The binder covered a broad surface of thioredoxin domain-containing protein 17 from Endopterygota. At one side, a target helix and a neighbouring strand presented methionine, leucine and isoleucine side chains, edged by acidic residues. At the other, loops exposed a second hydrophobic patch, with lysines and arginines nearby.

Target sequence: MVIQHNVKGYEAFTKLVEELESNADGQPIHVLFSGGKDETGASWCPYCVKAEPVVHDALPKAPEKSHFIHVDVGERAYWKDLNCPFRKDPNTHLIFLPTLLRWKSPQRLDGERVSNKDLVEMIFEDED

The starting design was a helical minibinder of 77 residues: SRKAYSKEMREILHNPDSKPISAVKVGIAEAIQAGITDLEEMKVAIRKNYGSDLDKILKDDKLFNELVKEIRENDFQ

Folding the sequences together gives this model.
Amino acid sequence: MVIQHNVKGYEAFTKLVEELESNADGQPIHVLFSGGKDETGASWCPYCVKAEPVVHDALPKAPEKSHFIHVDVGERAYWKDLNCPFRKDPNTHLIFLPTLLRWKSPQRLDGERVSNKDLVEMIFEDED
Amino acid sequence: SRKAYSKEMREILHNPDSKPISAVKVGIAEAIQAGITDLEEMKVAIRKNYGSDLDKILKDDKLFNELVKEIRENDFQ
């Protein structure tokens, strides 16, 4: 069973992922970066809305005891600023949302690829 | 159990250049925002800001031109 986490914002994300790195015991950490939701639960990111069920349905493919982090990056204006820390961080260099990646590994998908069931299942199952 | 994945899917997920490509894309967006339109000027700016370890991507003209096209065409994120 994959261990699921939900965080909002860059500081909460970096704190969590640093803690998990110390304790993951070599287990992969997968991260979905998604646009924020308003008070009604609606996201400003239509591609994120399309991708979320695909990623959620693929979670059973993730290794047992691995970690999955769903990151709410915040509001659209915050994300669109090129100084956004999610864009500047050398561990992420995010350019498009959604982004699904394996933390500190080359495997990543962004944009419409995060709605591709086969690619999303593959990133969770990939043993490399 | 192992799924059969196409060569194209493996190339997407097992690209050893995925991180430097992401850095180059961020650099392209920054160069465009700064008003740089010339591709060689973009490469100079990216190399200045992100260092020479991106040279593999910057020297691949076909790939670099495709990355610039991708960034120019995607502004809804």
């Amino acid at each position: 069973m994959v261990i699921q986490h939900n965080v909002k914002g860059y500081e909460a994300f970096t704190k969590l992922v640093e803690e998990l790195e110390s304790n993951a015991d070599g287990q992969p950490i997968h991260v979905l970066f998604s646009g924020g939701k308003d008070e009604t639960g609606a996201s400003w990111c239509p591609y994120c809305v399309k991708a979320e069920p695909v990623v959620h349905d693929a979670l059973p493919k993730a290794p047992e005891k691995s970690h999955f982090i769903h990151v709410d990056v915040g509001e659209r204006a915050y994300w669109k600023d090129l100084n956004c820390p999610f864009r500047k961080d050398p561990n992420t260099h995010l350019i498009f949302l959604p982004t699904l990646l394996r933390w500190k590994s080359p495997q990543r998908l962004d944009g419409e690829r995060v709605s591709n069931k086969d690619l999303v299942e593959m990133i969770f199952e990939d043993e490399d | 159990s192992r799924k059969a994945y196409s060569k194209e899917m493996r190339e997407i997920l097992h690209n050893p250049d995925s991180k430097p490509i992401s850095a180059v894309k961020v650099g392209i967006a920054e160069a465009i925002q700064a008003g740089i339109t010339d591709l060689e000027e973009m490469k100079v700016a990216i190399r200045k800001n992100y260092g020479s370890d991106l040279d593999k991507i910057l020297k691949d003209d076909k790939l670099f031109n495709e990355l610039v096209k991708e960034i120019r065409e995607n502004d809804f994120q």

All structures and binding effects described here were computed, and none should be taken as a laboratory result.

In the starting model, the binder's first helix laid M9, R10, I12 and L13 across the patch around target L119 and M122. Its second helix ran past target P106, H93 and L82, while its fifth helix and tail reached target I95, F96 and K80. Each variant carried one or more swaps in the binder and was compared with the parent sequence, meaning the best design up to that point.

The first variant combined H14N, P20A and F76D, and predicted affinity rose. In the first helix, H14 had rested against target D126 and hydrogen-bonded to it. The smaller asparagine, whose amide can both donate and accept hydrogen bonds, bonded to target Q107 as well as D126. Position 20 made no lasting contact as either residue. In the tail, F76 had only grazed target K80, whereas D76 made a backbone hydrogen bond to target R76, and binder Q77 settled against target Y47. No single swap could be credited, and all three entered the parent sequence.

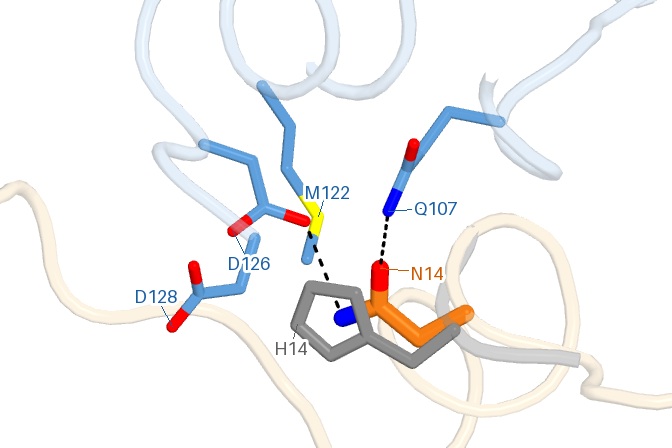
H14N beside target Q107, M122, D126 and D128, with the old side chain in gray, the new one in orange and target residues in blue. Each close-up shows one of several predicted models, with close polar atoms joined by dashes; the text follows the consensus of the predictions, so the two can differ.

With R10I, E70Q, I71F and N74I, computed binding went down sharply. In the parent, R10 had leaned on target M122, while E70, I71 and N74 gathered around target F96, with I71 also touching I95. The variant could not be placed reliably on the target, so its new contacts were unknown. A bulkier residue at position 71 may have crowded the loop patch, but that swap was not tested separately.

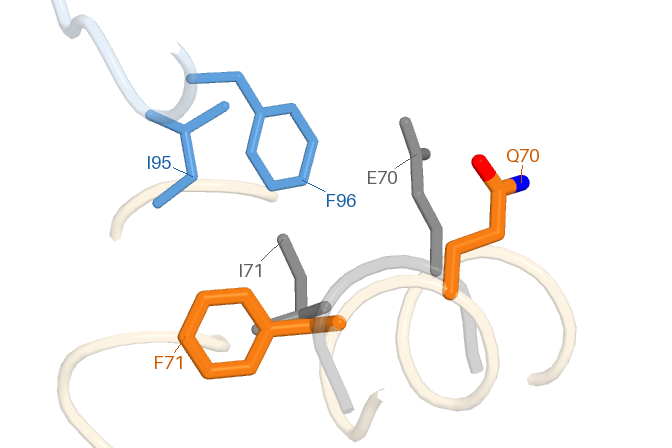
E70Q and I71F near target I95 and F96, with the variant laid onto the parent's pose.

R10I was then tried alone, and its predicted effect was strongly negative. Isoleucine lay against target M122 as arginine had, while binder N14 lost its hydrogen bond to target D126. These small changes hardly explained so large a drop. One possibility is that arginine's positive charge suited the acidic surroundings of M122.

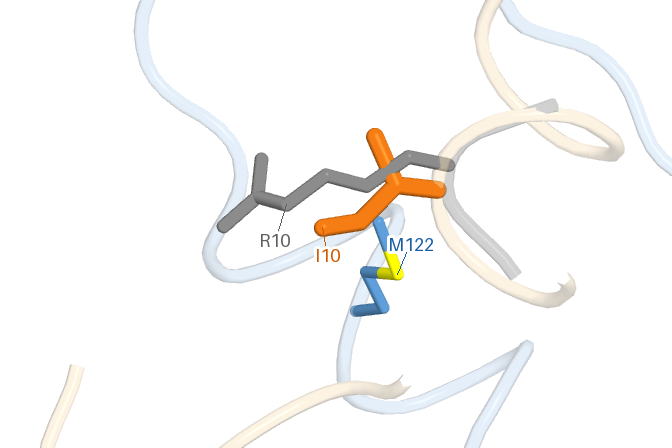
R10I in the first helix, next to target M122.

Predicted affinity fell steeply for Y5R, I12L, L13K and D75P together. L13 had nestled among target Q107, L109, M122 and I123, but lysine only brushed Q107. Residue 12 moved from target R113 and L119 to M122. Y5 had touched target M122 and hydrogen-bonded to E125; arginine instead paired with target D118, and binder K3 lost its salt bridges to D118 and E121. P75 kept the backbone bond to target K80. Putting a charge into the hydrophobic seat of L13 was a plausible cause, though the other swaps may have shared the blame.

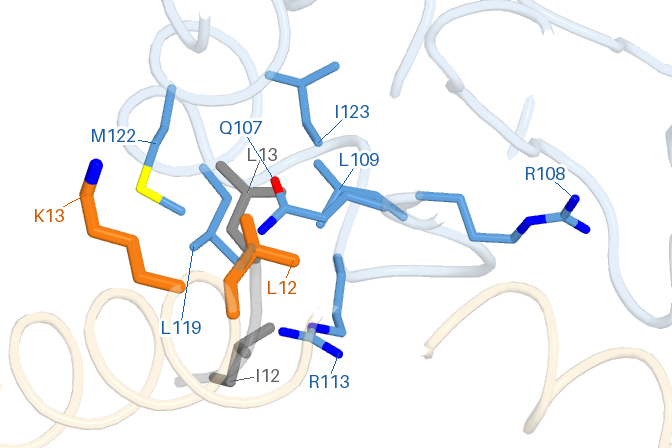
L13K and I12L among target Q107, L109, R113, L119, M122 and I123, with the old binder laid onto the new pose.

The combination of N15Y, S22P and E70K was expected to reduce affinity greatly. Position 15 lost its faint touch on target P106, and proline removed the hydrogen bond from S22 to target R108. K70 still lay on target F96, but traded one like-charge neighbour, target D110, for another, R113. The binder shifted, gaining tail contacts while losing the K3 salt bridges and the N14 bond to target D126. Proline lacks a backbone amide hydrogen and may have distorted the second helix.

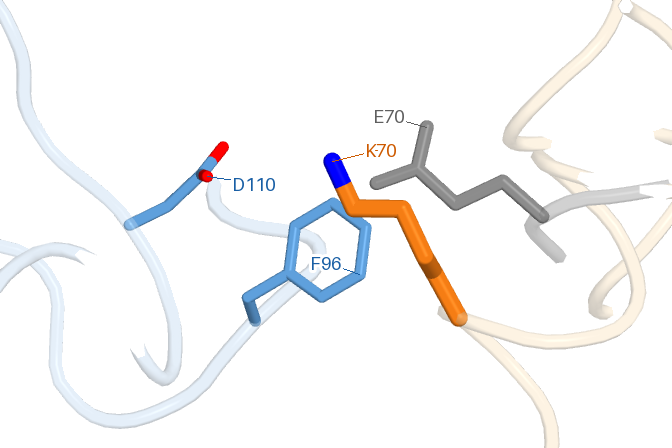
E70K in the fifth helix, with target F96 and D110.

A variant carrying Y5K, K19I, A29S and Q33F sent computed binding far down. Lysine at position 5 kept none of tyrosine's contacts, and the K3 salt bridges vanished again. In the second helix, I19 gained a contact with target P106 while S18 stopped packing there. S29 only skimmed target L82 and I95, where alanine had sat against L82, and F33 stayed on L82. Losing the tyrosine may have loosened the binder's N-terminal loop.

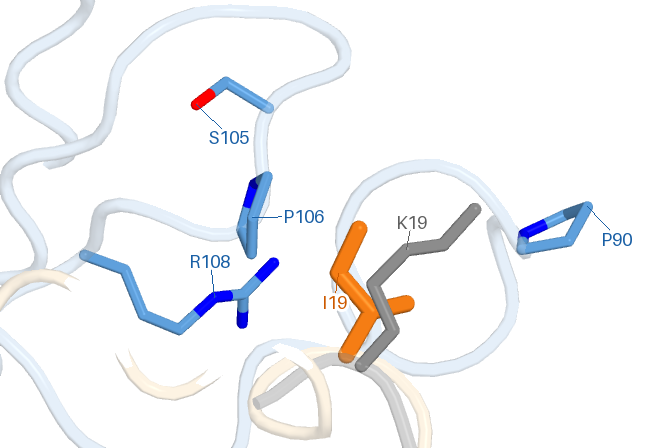
K19I near target P90, S105, P106 and R108.

For I12L, S18G and E30K, the predicted effect was large and negative. No dependable binding pose emerged, leaving only the parent's contacts to reason from. There, I12 met target R113 and L119, S18 hydrogen-bonded to the backbone of target P106, and E30 formed a salt bridge with target K88. Glycine would remove the bonding hydroxyl and could weaken the helix, while lysine at position 30 would face another positive charge.

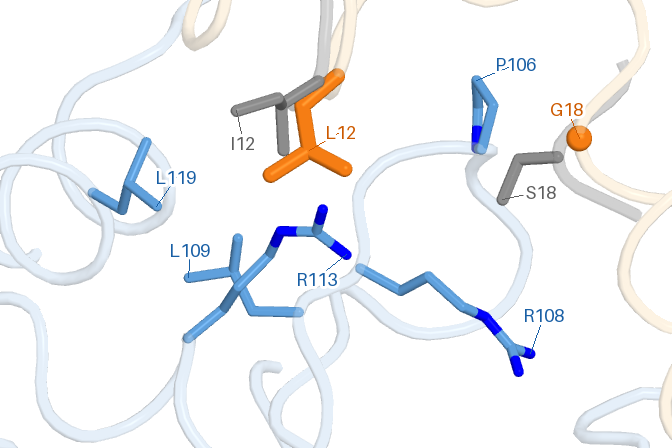
I12L and S18G, shown with target P106, R108, L109, R113 and L119.

Next came R2I, K19F and S22V, with which predicted affinity fell sharply. The modelled placement was again too uncertain to interpret. Neither R2 nor K19 had held a steady contact in the parent, whereas S22 had bonded to target R108. Branched valine or bulky phenylalanine might have fitted poorly where the second helix approached the target.

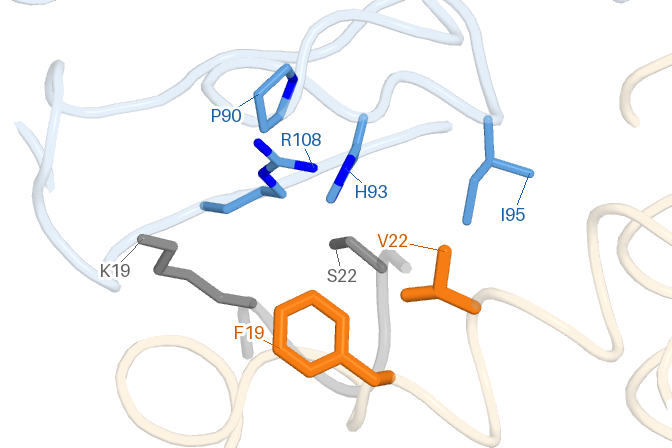
S22V and K19F, shown with target P90, H93, I95 and R108.

On its own, I12L left computed binding essentially unchanged. Leucine touched target R113 and L119 just as isoleucine had, although binder S18 no longer packed against target P106. The site apparently accepted either shape, which suggested that the earlier losses involving I12L owed more to its companions. The parent sequence kept isoleucine.

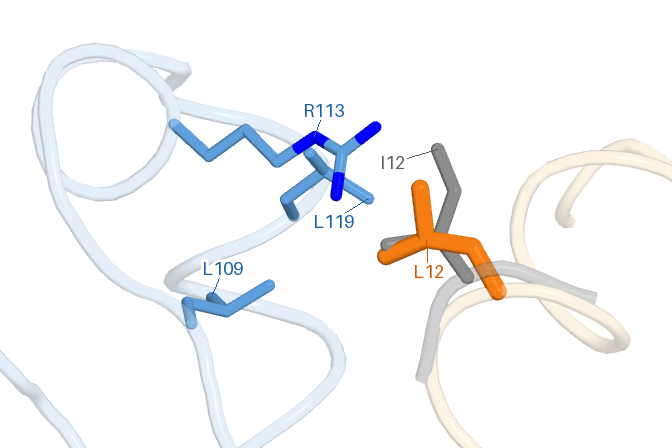
I12L beside target L109, R113 and L119.

At the binder's N-terminus, S1A was expected to reduce affinity substantially. Serine had made only glancing contact with target E125, and alanine made none that lasted. The packing of S18 on target P106 was lost too, but that had happened harmlessly with I12L. The contacts did not explain this result.

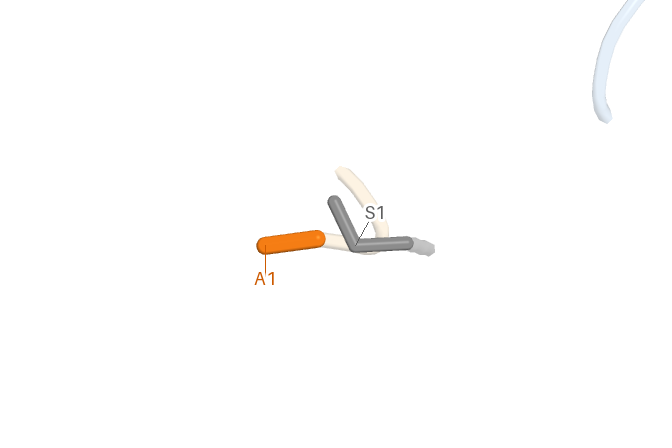
S1A, with no target residue close enough to be drawn.

The predicted effect of M9E was neutral. Methionine in the first helix had spread over target D118, L119 and M122. Glutamate retained the contact with L119 and brought its negative charge close to D118. Its methylene groups may have supplied enough packing, and the position seemed more tolerant than its contacts implied. The swap was not carried forward.

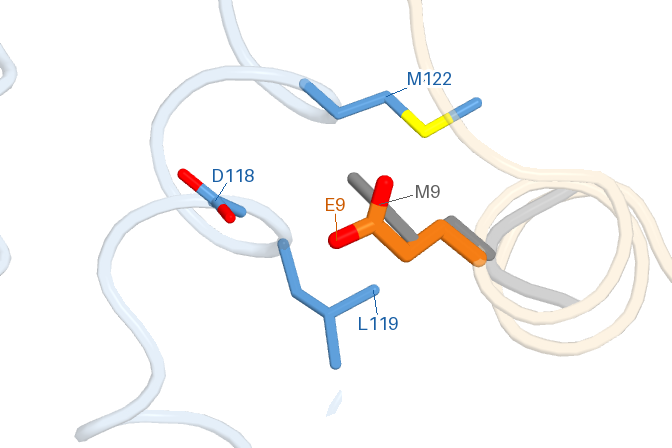
M9E with target D118, L119 and M122.

With Y5V alone, predicted affinity fell. Valine touched target D118, but gave up tyrosine's packing on M122 and its hydrogen bond to E125. As in both earlier replacements of Y5, binder K3 lost its salt bridges to target D118 and E121. The long, hydroxyl-tipped ring therefore probably did double duty, contacting the target and holding the N-terminal loop where K3 could reach those acids.

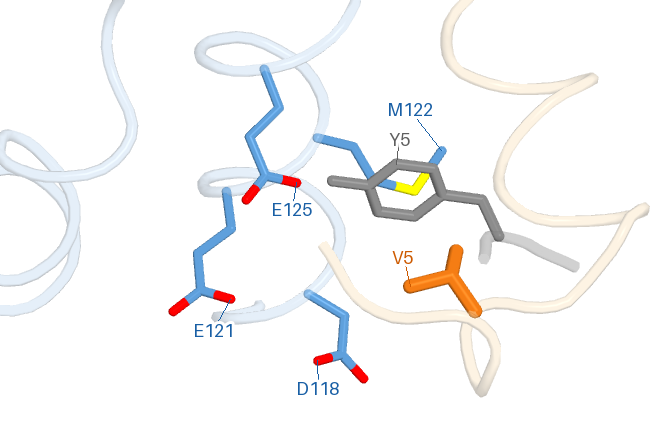
Y5V near target D118, E121, M122 and E125.

Combining M9A, N14H, S18G and S22A drove computed binding a long way down. A9 reached only target M122, which binder R10 no longer touched. The restored H14 bonded to target D126 and lay against D126 and D128, without asparagine's bond to Q107. G18 lost its hold on target P106, and A22 gave up the hydrogen bond to target R108. With losses spread over both helices, the cost could not be assigned to one swap.

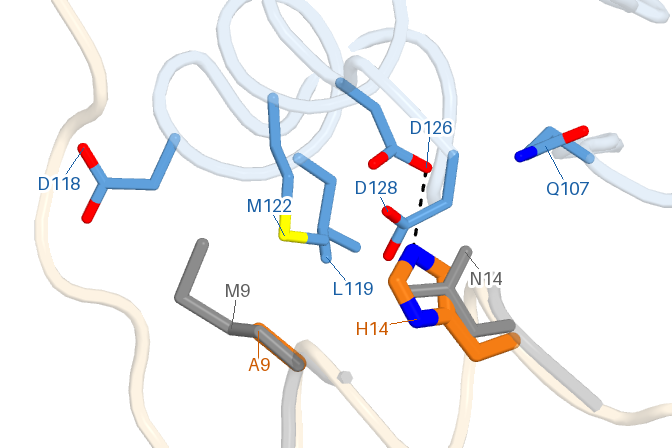
N14H and M9A, with target Q107, D118, L119, M122, D126 and D128.

Tested singly, S22A was expected to enhance affinity. Serine's hydrogen bond to target R108 gave way to light contact with H93 and R108, while binder S18 gained packing on R108 and binder K19 on target S105. Alanine favors helices, and an exposed hydrogen bond often earns little because water competes for it, so a steadier, better-seated helix may have outweighed the loss. S22A joined the parent sequence, showing that an unfavorable combination can conceal a useful swap.

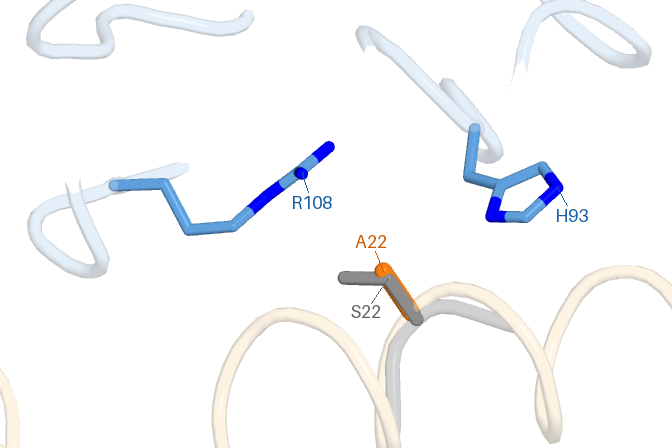
S22A in the second helix, with target H93 and R108.

When Q33L, T37S, S52P and D76F were introduced together, computed binding went up. D76 had by then offered just a backbone hydrogen bond to target K80. Phenylalanine lay against target L82, I95 and F96 and made a backbone bond to R87. L33 kept glutamine's contact with target L82, which binder E30 now touched too, and positions 37 and 52 had no steady contacts before or after. Binder Q77 gained a hydrogen bond to the backbone of target K80, while N14 lost its bond to target D126.

Better coverage of the hydrophobic loop patch was a likely explanation, though no swap was isolated. The starting design also had F76, yet there it scarcely met the target, so the ring's placement seemed to depend on the surrounding sequence. All four swaps were carried forward.

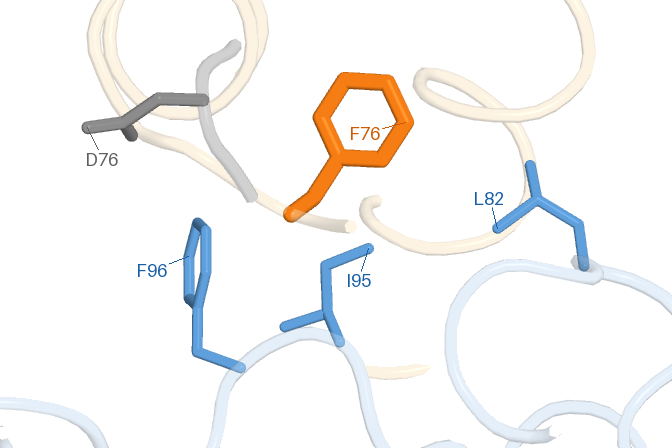
D76F with target L82, I95 and F96, with the old binder laid onto the new pose.

The swap L33K had a negative predicted effect. Lysine still reached target L82, but binder E30 lost its contact with that residue and Q77 lost its bond to the backbone of target K80. A positive charge was probably less suitable than leucine beside a hydrophobic patch flanked by basic residues.

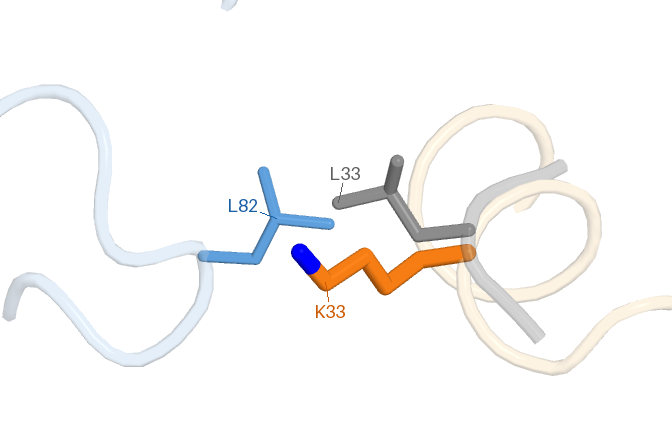
L33K next to target L82.

With S18A, K19R and I71Q, predicted affinity fell far below the parent's, and no trustworthy pose was obtained. S18 had bonded to the backbone of target P106 and rested on P106 and R108, K19 had lain along target K104 and S105, and I71 had covered target I95 and F96. Removing the serine hydroxyl or making position 71 polar could each have been costly, but the effects could not be separated.

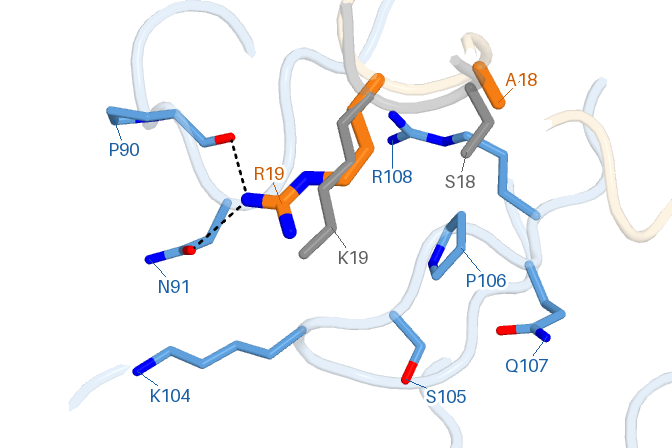
K19R and S18A near target K104, S105, P106, Q107 and R108.

The best design overall was the variant that introduced Q33L, T37S, S52P and D76F. It differed from the start by H14N, P20A, S22A, Q33L, T37S and S52P, since position 76 had returned to phenylalanine. Its predicted binding was far better than the starting design's, and its interface was modelled with confidence.

Final sequence: SRKAYSKEMREILNNPDSKAIAAVKVGIAEAILAGISDLEEMKVAIRKNYGPDLDKILKDDKLFNELVKEIRENDFQ

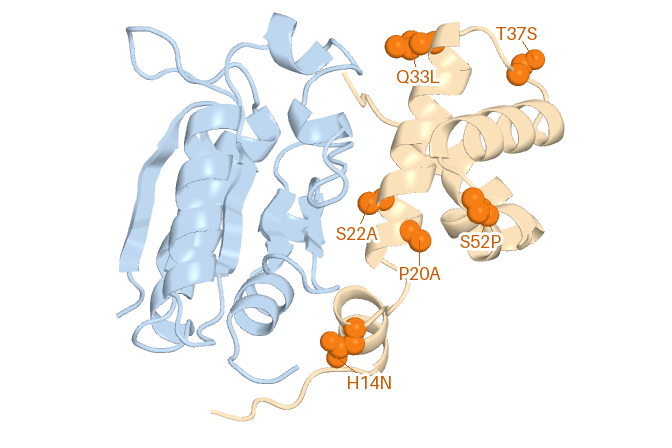
The final complex, with the target in pale blue, the binder in pale orange and side chains that differ from the start as orange spheres.

The predictions favored a binder that covered both hydrophobic patches and matched the charges around them. Near target M122, single swaps supported tyrosine at binder position 5 and arginine at 10. The best design also placed leucine at 13 among hydrophobic side chains, lysine at 3 against target E121 and asparagine at 14 against Q107. Position 12 accepted leucine or isoleucine, and position 9 tolerated glutamate. Along the second helix, the models preferred a small alanine at 22 and leucine over lysine at 33. Evidence from combined swaps, and so less certain, pointed to a hydrogen-bonding serine at 18, glutamate at 30 facing target K88, and hydrophobic I71 and F76 over target I95 and F96.

The predictions argued against shortening Y5, replacing R10 with isoleucine, putting a positive charge at 33 and, for unexplained reasons, changing S1 to alanine. More tentatively, they disfavored lysine at 13 or 30, glycine or alanine at 18, proline or valine at 22, and a bulkier or polar side chain at 71.